# Changing an antibody Fv against a bacterial peptidase domain

The surface this antibody covers is a patch of strands and adjoining loops on a bacterial Peptidase S24/S26A/S26B/S26C domain-containing protein. It mixes leucines and prolines with charged side chains and accessible backbone. The binder is an Fv made of two chains, VH and VL.

Target sequence: MSKKVEISYFTGQVSCGFPSPADDYLEKKLSLDEHLVRRPTSTFFVKAEGESMMPVIRSGDLLVIDRAQTVKNGDIILAIIDGEFTVKRFLRSGGAIHLLPENHVYPPIEIKEEDRFELWGVVMHIIHSPHL

Starting design: VH: QVQLVESGGGLVQPGGSLRLSCAASGLTFSDYGFNWVRQAPGKGLEWVSVIDDDGDTNYADSVKGRFTISRHNSKNTLYLEMNSLRPEDTAVYYCARGTEDGSEGMDVWGQGTTVTVSS VL: DIQLTQSPSSLSASVGDRVTITCQASQDIWFLLNWYQQKPGKAPKLLIYDAKKLHTGVPSRFSASGSGTDFTFTISSLQPEDIATYYCQHIDFGNRISITFGGGTKVEIK

In silico complex, binder last:
């Protein structure tokens, strides 16, 4: 088993809009495995491709997906539709499954026949790496 | 028959607190999300807060930090704890059930309970 | 934040008239718009969900259409019992569920 890696975590929120006082933060420790992975046996990673989930998911983002998570309306999911993988927001409404892109240039996908749809998991975290 | 009954409204001074209850019957309470929606006298509907079946919550900006929505699944009861009340909070407060999926609108409503915030 | 603008704010019509109410969203919301009826002194009642789908038990004289930003609600033949205020409502399923109501349209009989 890999040794647990604990990394400094400074509590408090850092403003992205207006400056915040630096002395509001207390140093603690955080393990990324414990933070990102609730159920290791059902969790896996997928790299995102495409623009349909912009701006929430960018092409190249690493997705943390849990197969055991019960899907709810509004969750982002990995699914197979007619034999092809896709990542979309999930909505069940009016007897049909709707897969909604975040990028409104792309149309929603309506699935009335549930055998066309195979859920592979719920996206729990999105890891965007601005430095590649 | 699915029924929602609100209670706990009344007259309260500005800065005061109240807790509203919504008793639900004729449904499997834990399967649904619930909302509070208010209506000031002579005004339109204003969404206040939501709690989904997993207990995740959200609030309108006008009440965030002052109001707390909660649920007690074994009692089939939805709550709204209101603190730091303002005259603007004067309204009829409705509880309303979302569909099981949370997507098809609010299909069951209570008859409302009146909150009056006045000196 | 999404805003919904209803037009008109009020109207009067005769029994049997066709009544049309509009709702405009500040951004594209696809089909995620519902319509409610609130009769005087009563709680609201869901009429239409997902832009055009009639809720169970709602009379067929009620209909709605639209997608994107422009939505229309229609009563094909106004009845005396349709005196009410009508609201459009949007559910945003982003990171957290949020809900917006339109300002309402009061419908009266001449």
């Amino acid at each position: 088993m890999s040794k647990k890696v604990e990394i400094s975590y400074f509590t408090g929120q850092v403003s992205c809009g207006f400056p915040s006082p630096a002395d509001d933060y207390l140093e603690k420790k955080l393990s990324l495995d414990e933070h990102l992975v609730r159920r290791p046996t059902s969790t896996f990673f997928v790299k995102a491709e495409g623009e349909s989930m912009m701006p929430v998911i960018r092409s190249g983002d690493l997705l943390v997906i849990d197969r055991a998570q019960t899907v709810k309306n509004g969750d982002i999911i990995l699914a197979i539709i007619d034999g092809e993988f896709t990542v979309k927001r999930f909505l069940r409404s009016g007897g049909a499954i709707h897969l909604l892109p975040e990028n409104h240039v792309y149309p929603p996908i309506e699935i009335k026949e549930e055998d066309r749809f195979e859920l592979w998991g719920v996206v729990m975290h999105i890891i965007h790496s601005p430095h590649l | 028959q699915v029924q929602l009954v609100e209670s706990g409204g009344g007259l309260v001074q500005p800065g005061g607190s109240l807790r509203l209850s919504c008793a639900a019957s004729g449904l499997t309470f834990s399967d649904y999300g619930f909302n509070w929606v208010r209506q000031a006298p002579g005004k339109g509907l204003e969404w206040v807060s939501v709690i989904d079946d997993d207990g995740d919550t959200n609030y309108a900006d006008s009440v965030k930090g002052r109001f707390t929505i909660s649920r007690h699944n074994s009692k089939n009861t939805l709550y709204l704890e209101m603190n730091s009340l303002r005259p603007e909070d004067t309204a009829v407060y409705y509880c309303a059930r979302g569909t099981e999926d949370g997507s098809e609108g609010m299909d069951v409503w209570g008859q409302g309970t009146t909150v009056t915030v006045s000196s | 934040d999404i805003q919904l603008t209803q037009s008109p704010s009020s109207l009067s019509a005769s029994v049997g008239d066709r009544v049309t109410i509009t709702c405009q969203a500040s951004q594209d919301i696809w089909f995620l718009l519902n319509w409610y009826q609130q009769k005087p002194g009563k709680a609201p009642k869901l009429l239409i969900y997902d832009a055009k789908k009639l809720h169970t038990g709602v009379p067929s004289r009620f209909s709605a259409s639209g997608s994107g930003t422009d939505f229309t609600f229609t009563i094909s033949s106004l009845q005396p019992e349709d005196i009410a205020t009508y609201y459009c409502q949007h559910i945003d399923f982003g990171n957290r569920i949020s809900i917006t109501f339109g300002g309402g349209t009061k419908v009266e009989i001449k």

Numbering is sequential along each chain and follows no antibody scheme. All structures and binding outcomes here come from prediction, and none has been measured.

At the start, VH D52 and D54 form salt bridges with target K72, while CDR-H3 hydrogen-bonds to target N73, R92 and G94. VL W30, F31 and F93 together cover a largely nonpolar area around target L91, L100, P101 and P108.

## VH D101T and E104S

Relative to the starting design, this pair makes the predicted interaction neither stronger nor weaker. In CDR-H3, the backbone of D101 bonds to target N73, and the E104 side chain to the backbone of target G94. T101 has no lasting contact, and S104 only grazes target S93. Both acids appear dispensable, and the starting design stays.

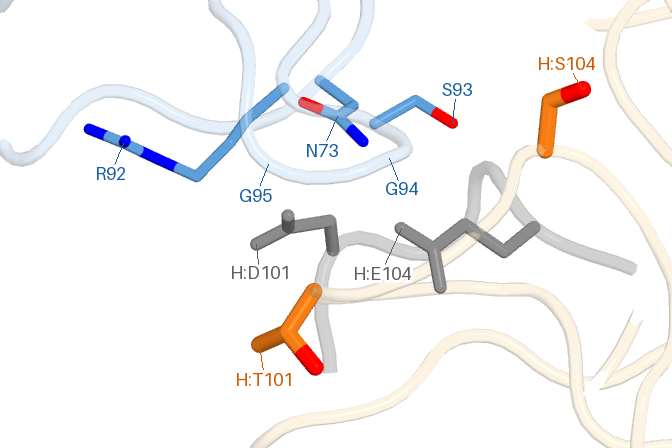
VH D101T and E104S near target N73, S93 and G94, with old side chains gray, new ones orange and target residues blue. These views use one predicted model apiece and draw its polar contacts as dashes; some don't hold up in repeat predictions, and the text doesn't count them.

## VH S103A and E104D

In this mutant, predicted recognition of the target is intact. Alanine gives up the serine's hydrogen bond to the backbone of target R92 and rests against target L91. The shorter D104 bonds to target S93 instead of G94. These exchanges seem to balance, and neither change is kept.

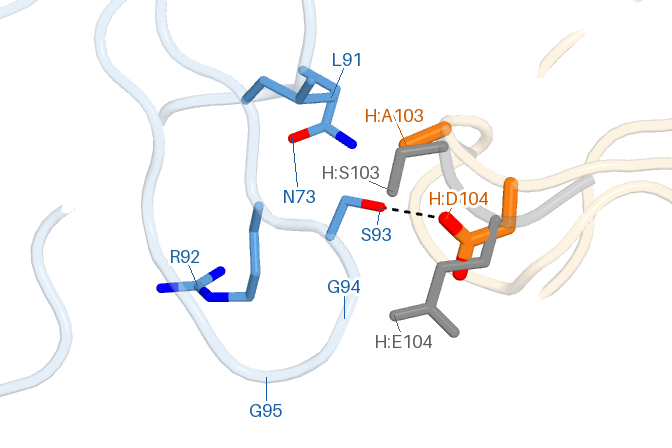
VH S103A and E104D beside target L91, R92, S93 and G94.

## VH S103G

For predicted binding, S103G is beneficial. The serine's bond to target R92 goes, and the glycine backbone bonds to target S93. Glycine's flexibility may help CDR-H3 settle against this strand. VH D56 also gains a salt bridge to target K72 as VH D54 loses its packing there, but the previous mutant shows that shift without benefit. This becomes the best design so far.

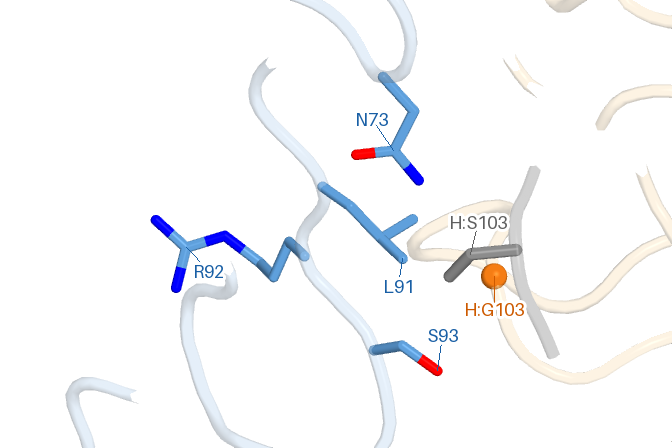
VH S103G beside target L91, R92 and S93.

## VL L32F, D50A and K53R

Relative to the best design so far, these changes make the predicted interaction far weaker. Beforehand, L32 in CDR-L1 lightly touches target L91 and L100. In CDR-L2, D50 hydrogen-bonds to target S93 and K53 grazes target G94. The mutant cannot be placed reliably, so its contacts are unknown. Crowding by phenylalanine is one possibility, but no change is isolated, and all are dropped.

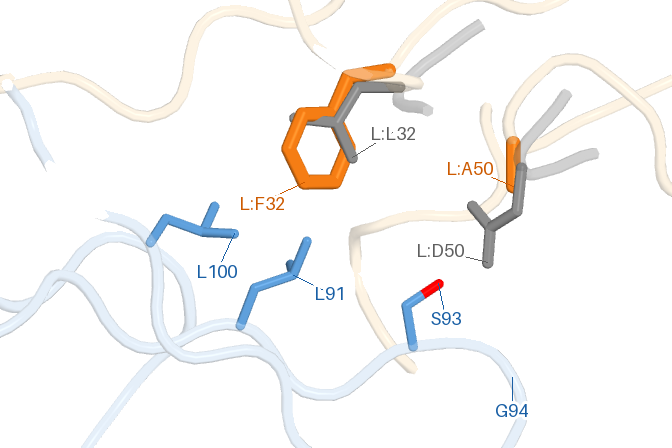
VL L32F and D50A with target L91, S93, G94 and L100.

## VL G94E

In the G94E mutant, modelled recognition is essentially unchanged. This CDR-L3 glycine only brushes target G74 and R89. Glutamate lies against R89 and bonds to it through its own backbone, but also approaches the negative target E102. Repulsion may offset the added contact, and glycine stays.

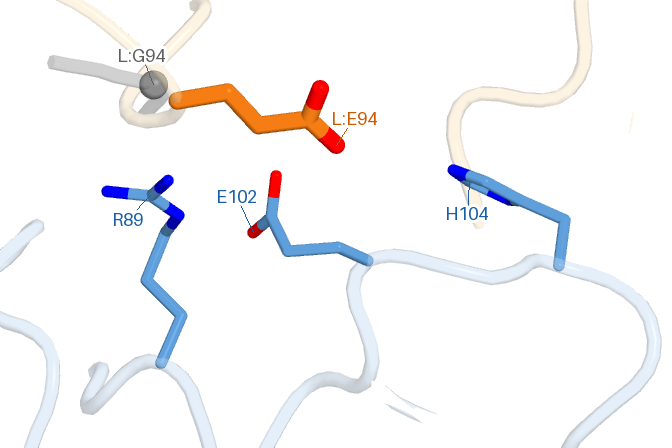
VL G94E near target R89, E102 and H104.

## VL D28T, L32K and K53S

For predicted binding, this combination is severely detrimental. D28 in CDR-L1 rests against target H104 and bonds to it through its backbone, while L32 and K53 make only glancing contacts. No dependable model of the mutant complex emerges. A lysine beside target L91 and L100 could be costly, since charge suits nonpolar surroundings poorly, but the other changes may contribute. None is kept.

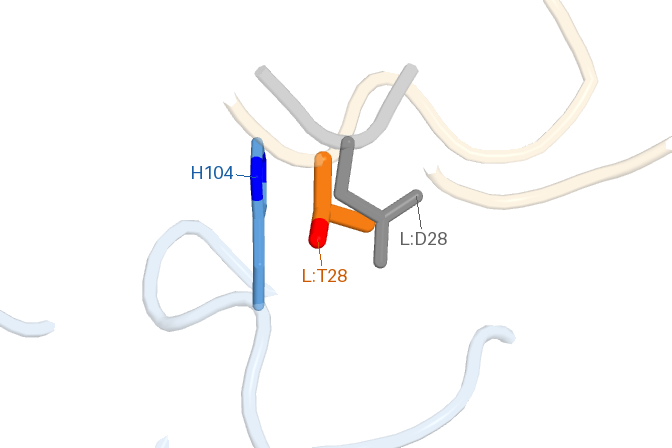
VL D28T beside target H104.

## VH D52E and VL I29E

Relative to the best design so far, this pair greatly weakens the predicted interaction, leaving the binder's position uncertain. D52 in CDR-H2 forms a salt bridge with target K72, and glutamate keeps that charge on a longer arm. I29 scarcely meets target H104, but this position usually points inward to support CDR-L1, so a charge could disturb the loop. The contacts cannot settle the cause, and both changes are discarded.

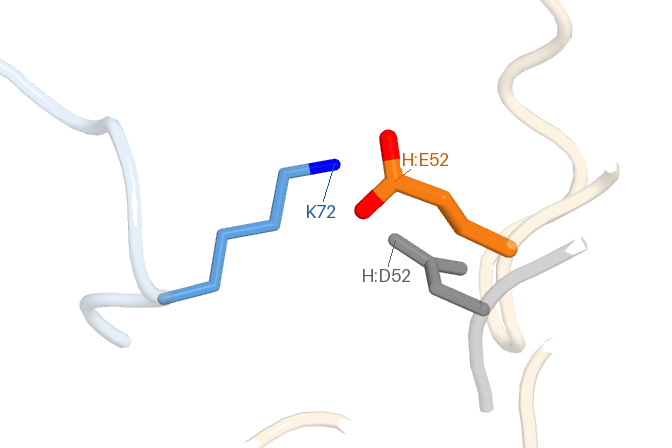
VH D52E beside target K72.

## VH G102F, G103A and E104D

In this mutant, recognition is predicted to hold steady. Position 102 goes from grazing target N73 to grazing target S93. A103 keeps the backbone bond to S93, so that bond does not require glycine. D104 loses the bond to target G94, which the backbone of VH D101 now reaches. CDR-H3 seems able to redistribute its contacts, and the best design so far stands.

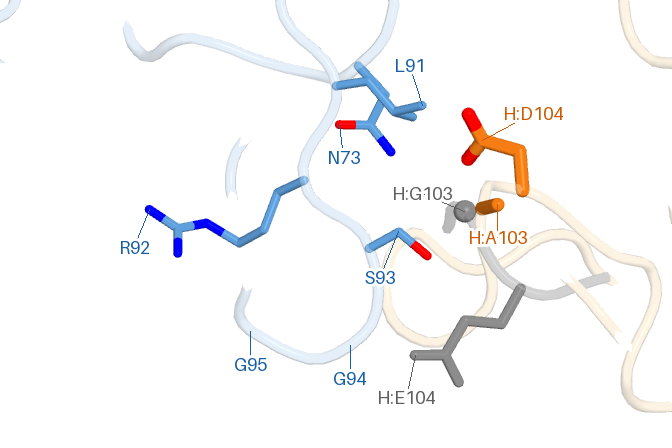
VH G103A and E104D near target N73, S93 and G94.

## VH D101S with VL L32R and D50Q

For predicted binding, these changes are strongly detrimental, and no trustworthy arrangement of the complex results. Before the changes, D101 contacts target N73 and R92, and D50 bonds to target S93. Since the first mutant tolerates losing D101, suspicion falls on VL. L32 is replaced in three of the sharply weaker mutants, suggesting that bulkier or charged residues fit poorly there, though it never changes alone. The set is dropped.

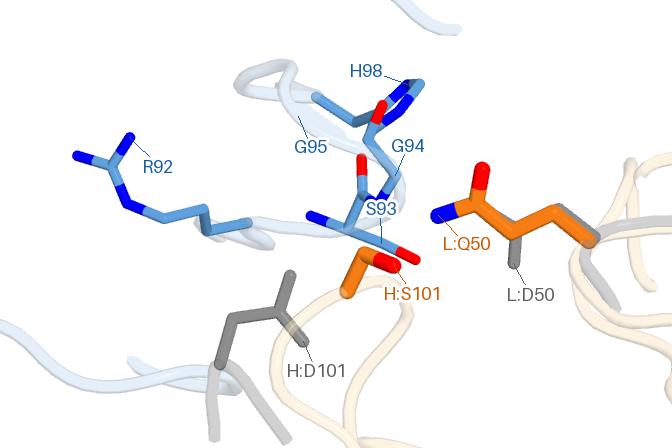
VH D101S and VL D50Q near target R92, S93 and G94, with the mutant laid onto the earlier design's pose.

## VL W30Y and G94Y

Relative to the best design so far, these tyrosines leave the predicted interaction about as strong. W30 in CDR-L1 lies against target L100, P101, H104 and P108. Y30 loses L100, but its hydroxyl bonds to the backbone of target P101 and Y106. Y94 adds packing against target R89 and E102 and a backbone bond to R89. The extra contacts bring no net gain, and neither change is kept.

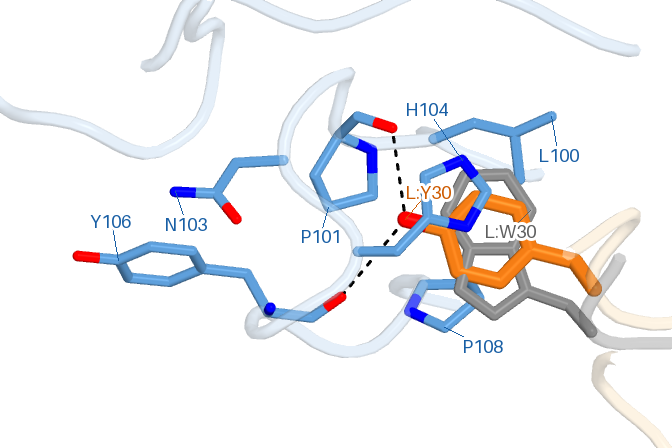
VL W30Y among target L100, P101, H104, Y106 and P108.

## VH E104Y and VL F93L

In this mutant, predicted recognition is poorer. Y104 loses the bond to target G94 and finds no stable partner. In CDR-L3, F93 spans target N73 and L91, whereas leucine keeps L91 and gains a backbone bond to target R89 but leaves N73. Other replacements of E104 are tolerated, so the missing ring is a plausible cause, although tyrosine's bulk could also matter. Both changes are dropped.

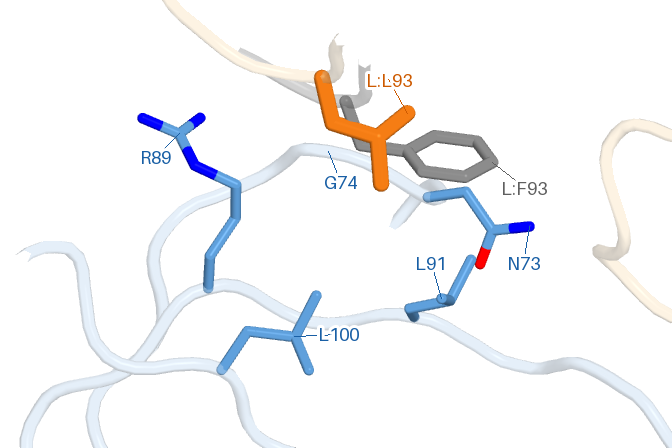
VL F93L beside target N73, R89 and L91.

## VH D52R and VL W30Y

For predicted binding, this pair is beneficial. R52 gives up the salt bridge and brings a positive charge near target K72, yet it reaches the backbone of target N73 with a hydrogen bond. Y30 retains the tryptophan's packing partners and again bonds to the backbone of target P101 and Y106.

W30Y brings no gain alongside VL G94Y, which hints that the arginine's reach matters, but D52R is not tested alone. Both changes enter the best design so far.

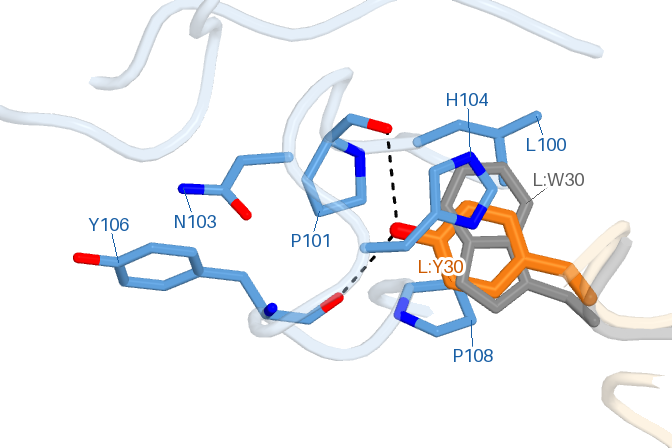
VL W30Y with target L100, P101, H104, Y106 and P108.

## VH G98S and E104D with VL Y30F

Relative to the best design so far, these changes make the predicted interaction stronger. Neither CDR-H3 position holds a persistent target contact before or after. F30 loses the hydroxyl's bonds and the contact with target L100, but stays against target P101, H104 and P108.

Elsewhere, VL F31 reaches target P108, VH E100 meets target R92, and the VH G102 backbone bonds to target S93. The gain may come from the loops reseating, with no single change clearly responsible. All three are carried forward.

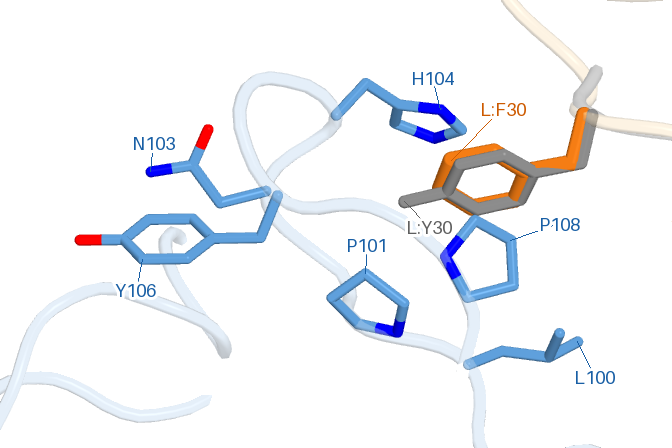
VL Y30F among target L100, P101, H104 and P108.

## VH G102F and VL K53G

In this mutant, computed recognition is preserved. F102 loses the backbone bond to target S93, but neighboring VH G103 takes it over. Removing the K53 side chain costs only faint contacts with target S93 and G94, so the lysine appears unnecessary. Neither change is adopted.

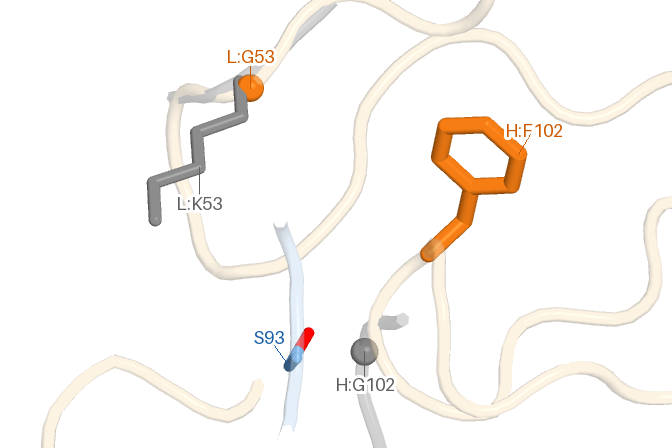
VH G102F and VL K53G near target S93, with the old binder laid onto the new pose.

## VH G102F with VL D50A and G94E

For predicted binding, this combination is neutral. F102 and A50 both lose hydrogen bonds to target S93, while VH D101 shifts from target G94 to N73. E94 again meets target R89 and sits near the like charge of target E102. Tolerance of D50A here further implicates L32F in the earlier steep decline, although the background differs. The best design so far is retained.

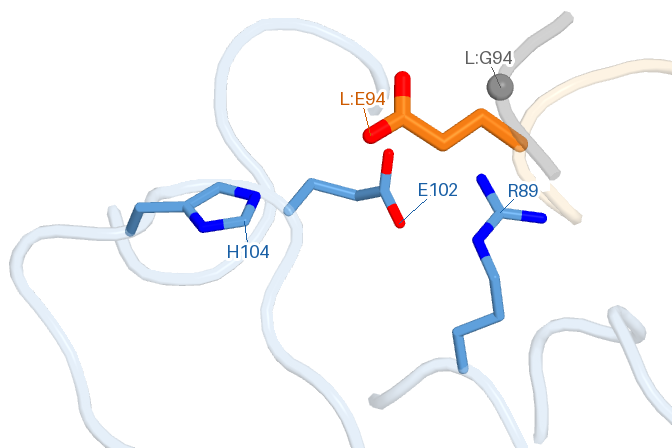
VL G94E beside target R89 and E102.

## VL F30Y, F93H and N95P

Relative to the best design so far, these changes weaken the predicted interaction. Y30 keeps its packing and bonds to the backbone of target P101, N103 and Y106. F93 covers target N73, G74, R89 and L91, but the smaller, more polar histidine packs only against L91, keeping the backbone bond to R89. Position 95 goes from no regular contact to grazing R89.

The shrunken coverage echoes F93L and may explain the loss, although proline could also distort CDR-L3. None of these changes is kept.

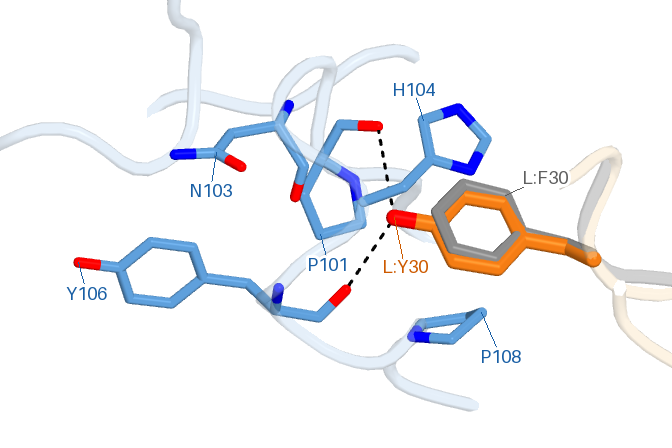
VL F30Y with target P101, N103, H104, Y106 and P108.

## The final design

The best design overall carries VH D52R, G98S, S103G and E104D with VL W30F. It is predicted to bind far better than the start, and its modelled interface is moderately confident.

Final sequence: VH: QVQLVESGGGLVQPGGSLRLSCAASGLTFSDYGFNWVRQAPGKGLEWVSVIRDDGDTNYADSVKGRFTISRHNSKNTLYLEMNSLRPEDTAVYYCARSTEDGGDGMDVWGQGTTVTVSS VL: DIQLTQSPSSLSASVGDRVTITCQASQDIFFLLNWYQQKPGKAPKLLIYDAKKLHTGVPSRFSASGSGTDFTFTISSLQPEDIATYYCQHIDFGNRISITFGGGTKVEIK

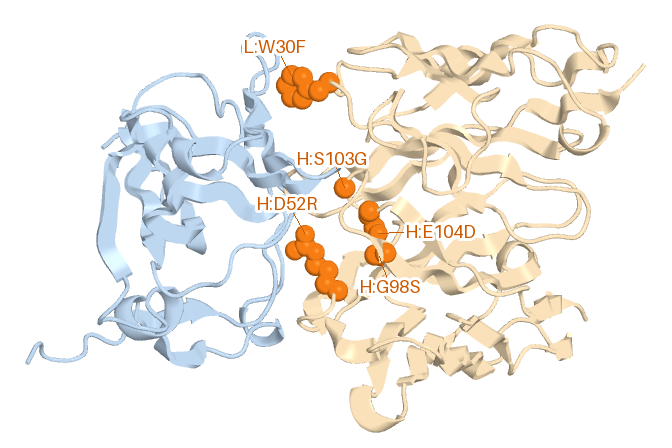
The whole final complex, with the target pale blue, the binder pale orange and side chains that differ from the start as orange spheres.

## What this target wants from a binder

The predictions favor aromatic VL side chains over the target's leucines and prolines. VL F30 covers target P101, H104 and P108, where tryptophan and tyrosine also fit. VL F31, never varied, covers target L91, H98, L100 and P108. VL F93 spans target N73, G74, R89 and L91, and both mutants that replace it fare worse.

The polar edge appears to suit backbone hydrogen bonds. The favored design has VH R52 reaching target N73, with VH D53 supplying the salt bridge to target K72. Its CDR-H3 residues 100 to 102 bond to target N73, S93 and G94. Glycine at VH 103 is the only change predicted to help on its own.

The predictions argue against bulkier or charged residues at VL 32, smaller ones at VL 93, and pairing VH D52E with VL I29E, though all of this evidence comes from combined changes. Added contacts at VL 94, or a hydroxyl at VL 30, do not by themselves promise stronger predicted binding.